# Mutating a nanobody against holo-[acyl-carrier-protein] synthase

The target is holo-[acyl-carrier-protein] synthase from the Terrabacteria group.

Target sequence: MKGIGIDIIEIGRIKDAVNNYGEKFLRRVYSPTEIKYCTRQKAYRIPELAVRFAAKEAYSKAMGTGIKGFGRSNRGLEWQDIEIVNNQDGKPHLSFQGKILDNVQVSLSHSRDYAVASVYVES

Starting nanobody, numbered sequentially: QVQLVESGGGLVQPGRSLRLSCAASGYTLSEYVMAWYRQAPGKQRELVASIIRLPNTVYADSVKGRFTISRDNGKNTVYLQMNSLKPEDTAVYYCNVSPQKYWGQGTQVTVSS

Predicted starting complex, target first:
Amino acid sequence: MKGIGIDIIEIGRIKDAVNNYGEKFLRRVYSPTEIKYCTRQKAYRIPELAVRFAAKEAYSKAMGTGIKGFGRSNRGLEWQDIEIVNNQDGKPHLSFQGKILDNVQVSLSHSRDYAVASVYVES
Amino acid sequence: QVQLVESGGGLVQPGRSLRLSCAASGYTLSEYVMAWYRQAPGKQRELVASIIRLPNTVYADSVKGRFTISRDNGKNTVYLQMNSLKPEDTAVYYCNVSPQKYWGQGTQVTVSS
């Protein structure tokens, strides 16, 4: 299967979710490994959390499945099944249910206010 | 679901070392993000260390520099080398595929004089 997905998100939206819901939000969306990677000196690196949020949405778009909403949606991929992990060079990779996907390429970027992710799935 | 068996726990004195092992059957662990977790009595389960396919690792601040996660693909086994053990390291240790929802029995580590 082949697909491409892109997503852009306001970094402030993630900051607000962390401020309003704390660990409840974080544990719903991110793995412990991702949370640790996005924490520096006991502070959350909000832009890094935001790009990973966008990457999970982009992956669901590339797969054509959607991702489960926080309220009413029971369709789509589970947030927690998707992880963005980095190799020693900092290059991001995507795993699904723990399995690292060699057929998926992911690119992450952010500015002051926005985070963007693109995901390409090769057959 | 990946099924995993932890071993290597025990009772040791502070300052000593233990090596925990995590073995799987039916799955090739090198294809997965693997992690060690621990849960002390009355505490929430917490991430200790995690290993990605290449030698990229993530450690909890409390164990950084003392614990080392590693992988032996030939034996399909993941290890946690725990040096300079402290009483606060006392817990049941679990090996898991990140992000897994189901947990095995774990292996007990007790650090006490």
């Amino acid at each position: 299967m082949k697909g491409i997905g892109i997503d852009i998100i306001e970094i402030g939206r993630i900051k607000d979710a962390v401020n309003n819901y704390g660990e409840k939000f974080l544990r719903r969306v991110y793995s412990p490994t991702e949370i640790k990677y996005c924490t520096r000196q006991k502070a959350y690196r909000i832009p890094e959390l935001a790009v990973r949020f966008a990457a999970k949405e982009a992956y669901s778009k590339a797969m054509g499945t959607g991702i489960k909403g926080f309220g009413r949606s029971n369709r789509g991929l589970e947030w927690q099944d998707i992880e963005i992990v980095n190799n020693q060079d900092g290059k991001p990779h995507l795993s699904f249910q723990g399995k690292i996907l060699d057929n998926v390429q992911v690119s992450l970027s952010h500015s002051r206010d926005y985070a963007v992710a693109s995901v390409y799935v090769e057959s | 679901q990946v099924q995993l068996v932890e071993s290597g726990g025990g009772l040791v004195q502070p300052g000593r070392s233990l090596r925990l092992s995590c073995a799987a059957s039916g799955y090739t662990l090198s294809e997965y993000v693997m992690a060690w977790y621990r849960q002390a009595p009355g505490k929430q389960r917490e991430l200790v260390a995690s290993i990605i396919r290449l030698p990229n690792t993530v450690y909890a601040d409390s164990v950084k520099g003392r614990f080392t996660i590693s992988r032996d693909n030939g034996k399909n086994t993941v290890y946690l080398q725990m040096n300079s053990l402290k009483p606060e390291d006392t817990a049941v240790y679990y090996c898991n595929v990140s992000p897994q929802k189901y947990w095995g029995q774990g292996t007990q580590v007790t650090v006490s004089s």

Every structure and effect on binding here is a model's estimate, not a measurement.

## Step 1: V33D+I52V+Y59F+S98Y

In the starting binder, our first template, V33 packs against target I100, I52 meets target V85, Y59 grazes target K36, and S98 hydrogen-bonds to target E83. The thing to know about this set is that it greatly weakens the predicted interaction. No reliable pose emerges. Burying aspartate against I100 could be costly, but no single mutation can be blamed.

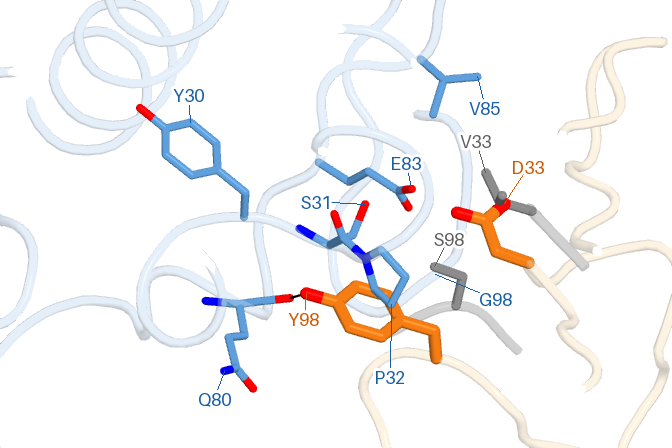
S98Y and V33D near target E83, V85 and G98, with old side chains gray, new ones orange and target residues blue. Throughout, dashed lines are the polar contacts of just the one model drawn; the text counts only contacts that most of the models share.

## Step 2: Y32K+I52Y+R53D+Y59Q

Binder Y32 lies against target G98 and K99, and binder R53 forms a salt bridge with target D102; I52 and Y59 sit as before. Benchmarked against the template, this variant ranks far lower for predicted binding. Its placement is uncertain, and like charges facing K99 and D102 may contribute.

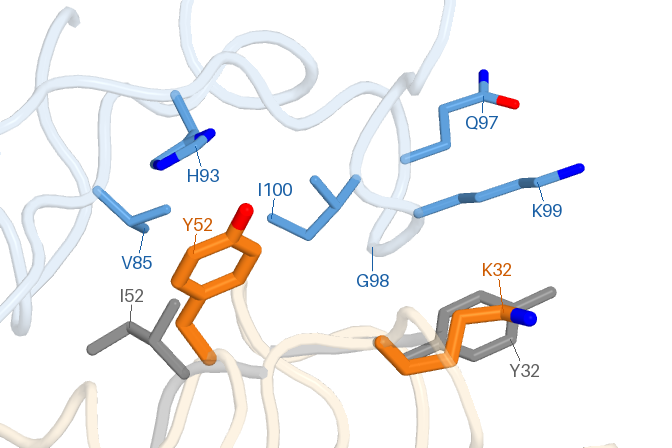
I52Y and Y32K near target V85, H93 and K99.

## Step 3: S50E+R53N+V58I+Y59A

Along with R53 and Y59, this changes binder S50, hydrogen-bonded to target T33, and binder V58, which rests on target K36. Where these mutations are made, predicted affinity drops steeply. The model finds no convincing pose; asparagine cannot keep the salt bridge, and glutamate may crowd T33.

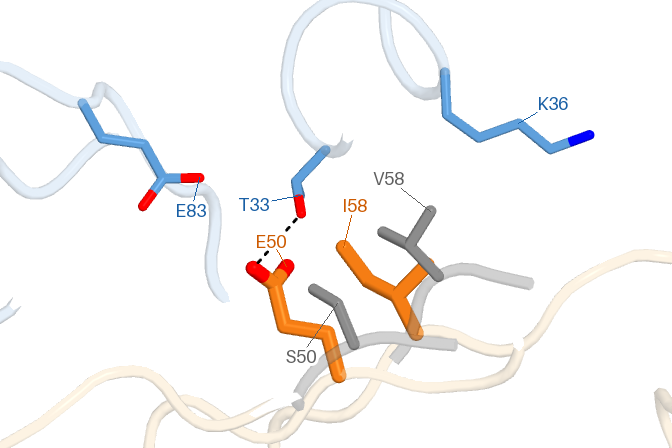
S50E and V58I near target T33, K36 and E83.

## Step 4: Y32I+I52M+P55S+S98T

Binder P55 leans on target Q88, while Y32, I52 and S98 meet target K99, V85 and E83, respectively. With these mutations in place, predicted binding falls sharply. No dependable pose remains to show why.

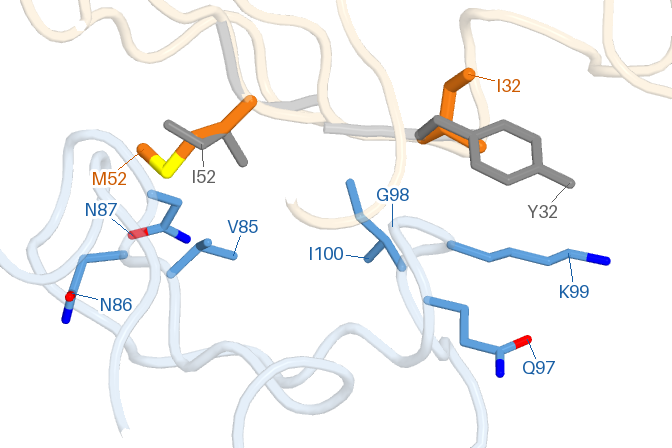
I52M and Y32I, laid onto the template's pose, near target V85, G98 and K99.

## Step 5: S50A+R53K+V58L+Y59F

These binder positions face target T33, D102 and, for the last two, K36. This set leaves the predicted interaction about where it was. Binder A50 loses the hydrogen bond, but K53 keeps the salt bridge, L58 packs against target T33 and Y37, and F59's backbone bonds to target K36. Gains and losses may cancel, and the template stays.

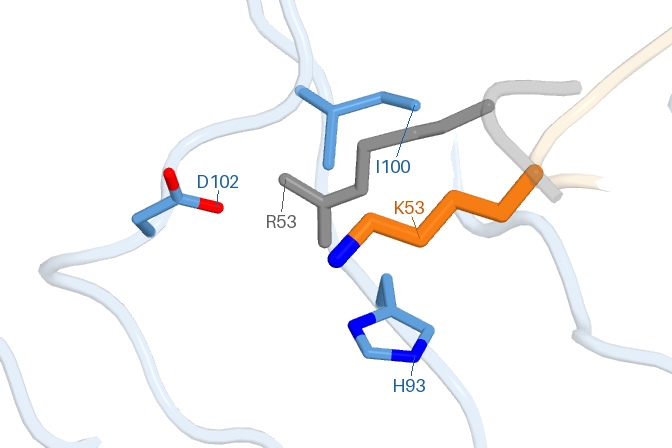
R53K near target H93, I100 and D102.

## Step 6: S98R

Binder S98, in CDR3, offers its small hydroxyl to target E83. Against the template, S98R ranks far lower for predicted binding, with no trustworthy pose. An opposite charge looks attractive beside glutamate, but arginine probably lacks room here.

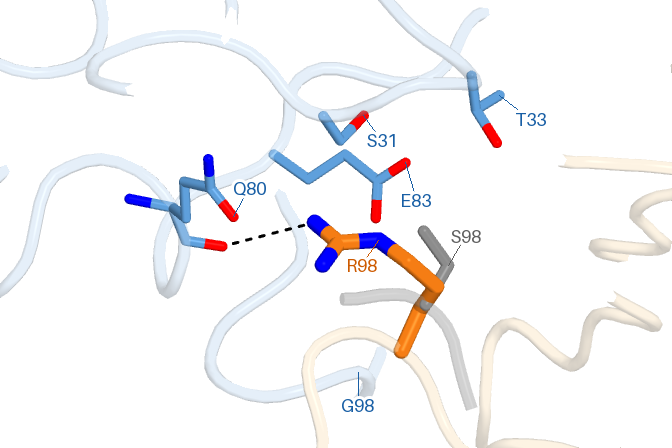
S98R near target T33, Q80 and E83.

## Step 7: K101R

Binder K101 has no lasting contact with the target. Where K101R is made, predicted affinity is roughly preserved. Arginine forms a salt bridge with target D81, perhaps too exposed to water to add much, and the template keeps lysine.

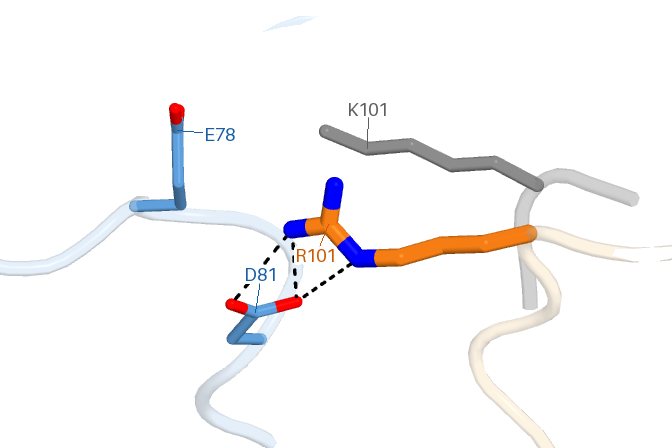
K101R near target E78 and D81.

## Step 8: P99R

Binder P99 nestles against target Q80, D81, E83 and Q97. With P99R in place, predicted binding stays about level. Arginine reaches target S31 and hydrogen-bonds to target Q80's backbone, while binder Y37 loses target P32. The trade appears even, and proline stays.

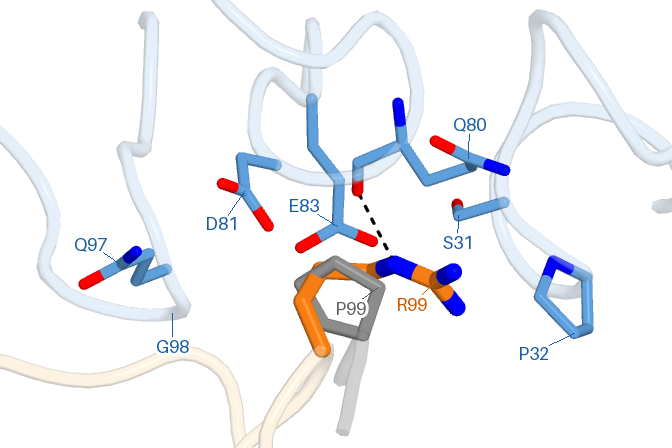
P99R near target S31, Q80, E83 and Q97.

## Step 9: I52R

Binder I52, in CDR2, makes a hydrophobic contact with target V85. The thing to know about I52R is that it severely weakens the predicted interaction. The pose becomes uncertain, plausibly because this greasy patch cannot compensate a buried charge.

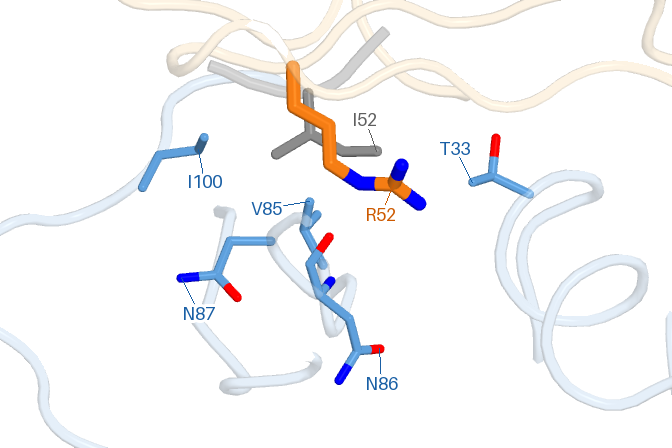
I52R near target V85, N86 and I100.

## Step 10: N56S

Binder N56 hydrogen-bonds to the backbone of target N86, N87 and Q88. Benchmarked against the template, N56S ranks higher for predicted binding. Serine keeps the bond to N86 and the packing against N87. Fewer contacts do not explain a gain, though a shorter side chain may fit more easily. N56S joins the template.

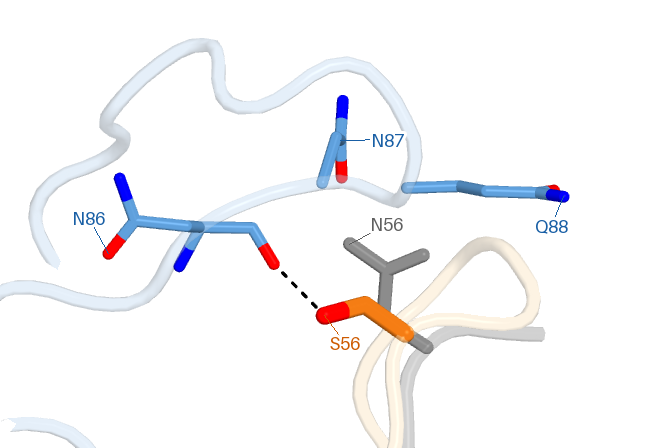
N56S near target N86, N87 and Q88.

## Step 11: Y32K+S50Y+V58P+S98E

Binder Y32, S50, V58 and S98 touch target K99, T33, K36 and E83, respectively. Where these mutations are made, predicted affinity plunges, and no credible pose is found. Glutamate beside E83 and lysine beside K99 are both suspects.

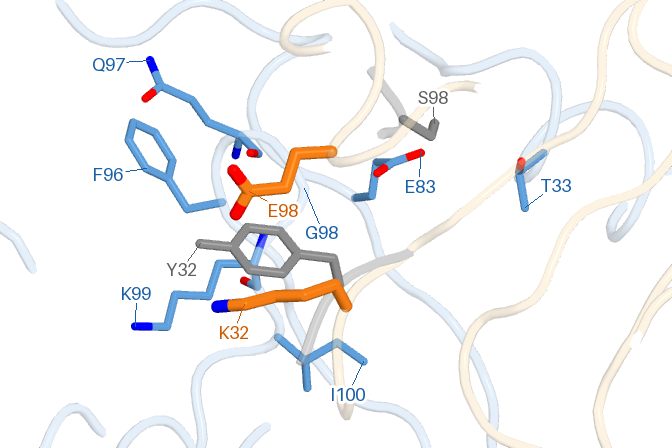
S98E and Y32K, laid onto the template's pose, near target E83, G98 and K99.

## Step 12: R53K

Binder R53 lies along target I100 and pairs with target D102. With R53K alone in place, predicted binding is essentially unchanged. Lysine keeps both interactions, suggesting that either long, positive side chain serves. The template retains arginine.

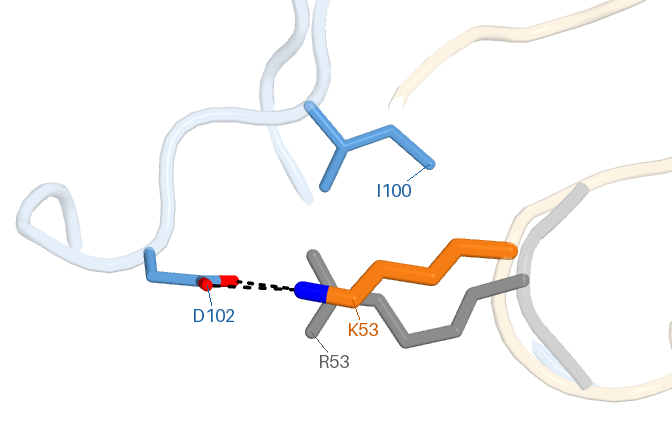
R53K near target I100 and D102.

## Step 13: I52Y+L54G+S98G+K101R

Binder I52 now touches target V85 and N86, L54 brushes target N87, S98 bonds to target E83 and G98, and K101 has no steady partner. Together, these mutations strengthen the predicted interaction.

Binder Y52 spreads across target V85, N86, N87, H93 and I100, and hydrogen-bonds to H93. Binder R101 pairs with target D81 and rests on target Q97, while the two glycines make little contact. Tyrosine's broad, uncharged ring is a plausible source of the gain, especially as K101R alone was neutral. However, I52Y is never tested alone, and it also appeared in step 2's poorly ranked set. All four mutations enter the template.

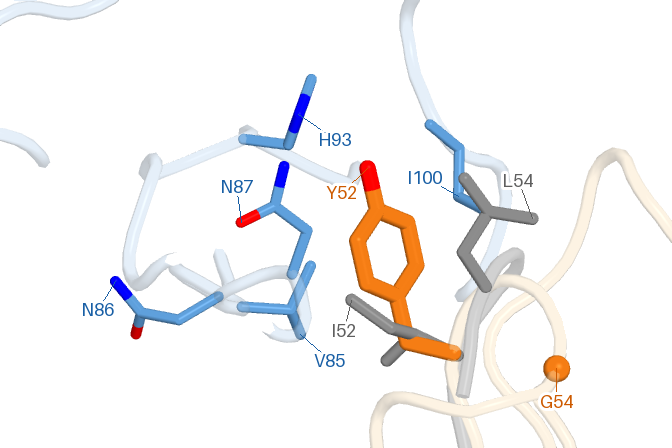
I52Y and L54G near target V85, N87, H93 and I100.

## Step 14: Y32W+S50E+R53Y+G98D

Binder Y32, S50 and R53 still meet target K99, T33 and D102, while binder G98 skims target Q97 and G98. Against the new template, this variant ranks far lower for predicted binding. With no reliable pose, the lost salt bridge and added acids are only possible causes.

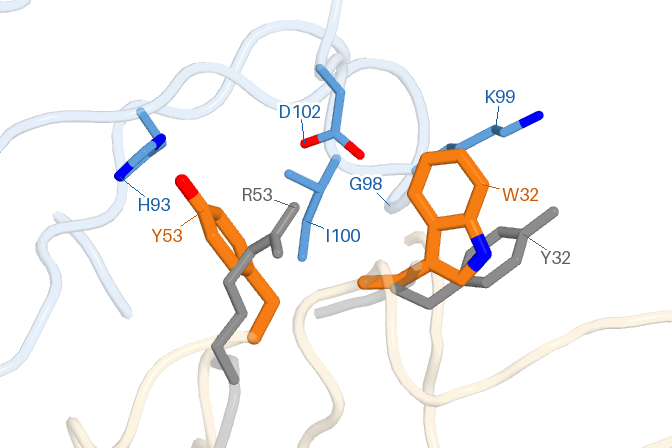
Y32W and R53Y, laid onto the template's pose, near target K99, I100 and D102.

## Step 15: V58W+G98H+P99H+Q100H

Binder V58 sits against target T33 and K36, and P99 against target S31 and E83; binder G98 and Q100 make only glancing contact. Where these mutations are made, predicted affinity falls a long way. The model cannot place the binder convincingly, perhaps because the new rings crowd the interface.

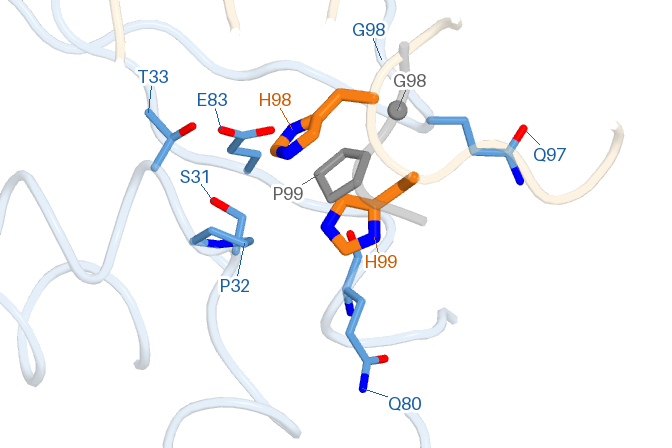
P99H and G98H near target S31, Q80 and E83.

## Step 16: S50D+Y59R+P99L+R101N

Binder S50 bonds to target T33, Y59 grazes target K36, P99 meets target E83, and R101 pairs with target D81. With this set in place, predicted binding drops heavily and the pose is unresolved. Since positions 99 and 101 have tolerated change, the charges introduced at 50 and 59 are reasonable suspects.

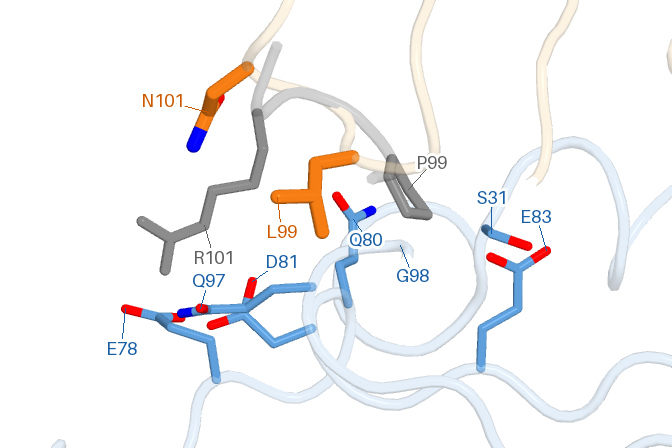
P99L and R101N near target S31, D81 and E83.

## Step 17: E31D+Y32H+Y59K+Y102F

Binder E31 bonds backbone to backbone with target I100, Y32 covers target G98 and K99, and Y59 and Y102 brush target K36 and Q97. This set weakens the predicted interaction. Binder D31 and H32 keep the old contacts, but F102 drifts from target Q97 and binder P99 loses target S31. These small changes do not clearly explain the decline.

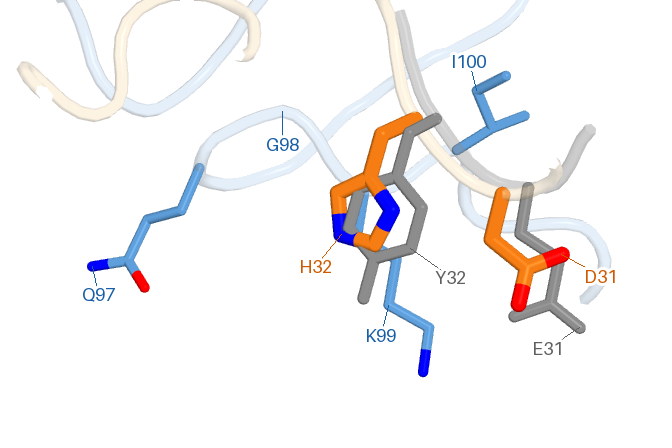
Y32H and E31D near target G98, K99 and I100.

## Step 18: P99N

Binder P99 rests against target S31 and E83. Benchmarked against the template, P99N ranks about equally for predicted binding. Asparagine trades that packing for a hydrogen bond to target Q80's backbone, apparently an even exchange, so proline stays.

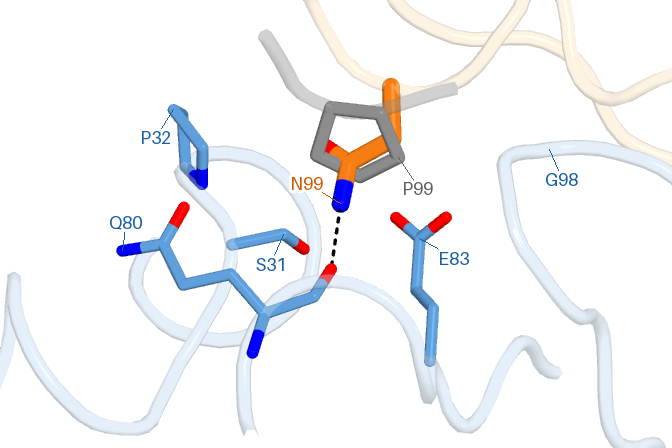
P99N near target S31, Q80 and E83.

## The final design

The best design is the template from step 13, carrying I52Y+L54G+N56S+S98G+K101R. It ranks far above the start for predicted binding, with a confidently modelled interface.

Final sequence: QVQLVESGGGLVQPGRSLRLSCAASGYTLSEYVMAWYRQAPGKQRELVASIYRGPSTVYADSVKGRFTISRDNGKNTVYLQMNSLKPEDTAVYYCNVGPQRYWGQGTQVTVSS

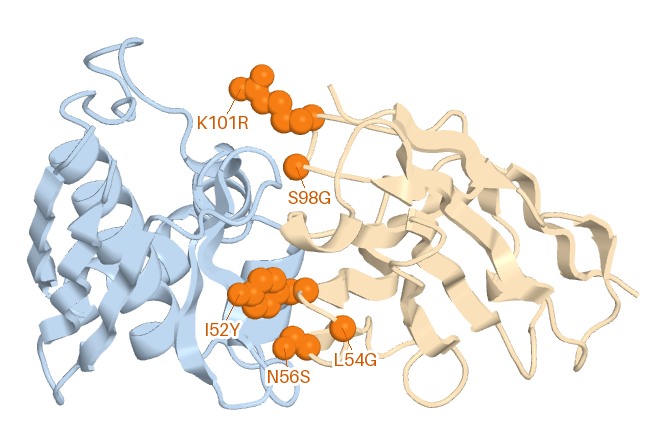
The final complex, with the target pale blue, the binder pale orange and the changed side chains as orange spheres.

## What this target wants

The predictions favor a binder that covers the target's hydrophobic V85 and I100 with uncharged side chains: valine at 33 and, on the evidence of a combined change, tyrosine at 52. They favor serine over asparagine at binder 56, beside the target's N86–Q88 backbone, and accept arginine or lysine at 53, opposite target D102.

Around this core, binder E31 and V33 bond to the target's backbone, and binder Y32 covers target G98 and K99. Binder Y37 and L47 hold target P32, while binder D61 pairs with target K36.

Small residues appear to suit binder 50 (serine or alanine) and 98 (serine or glycine). Binder 99 accepts proline, arginine or asparagine, and 101 either lysine or arginine.

The clearest things to avoid are arginine at binder 52 or 98, each of which alone sharply lowers predicted binding. Acids at 50 or 98 and loss of the positive charge at 53 also look unfavorable, though they are tested only alongside other mutations.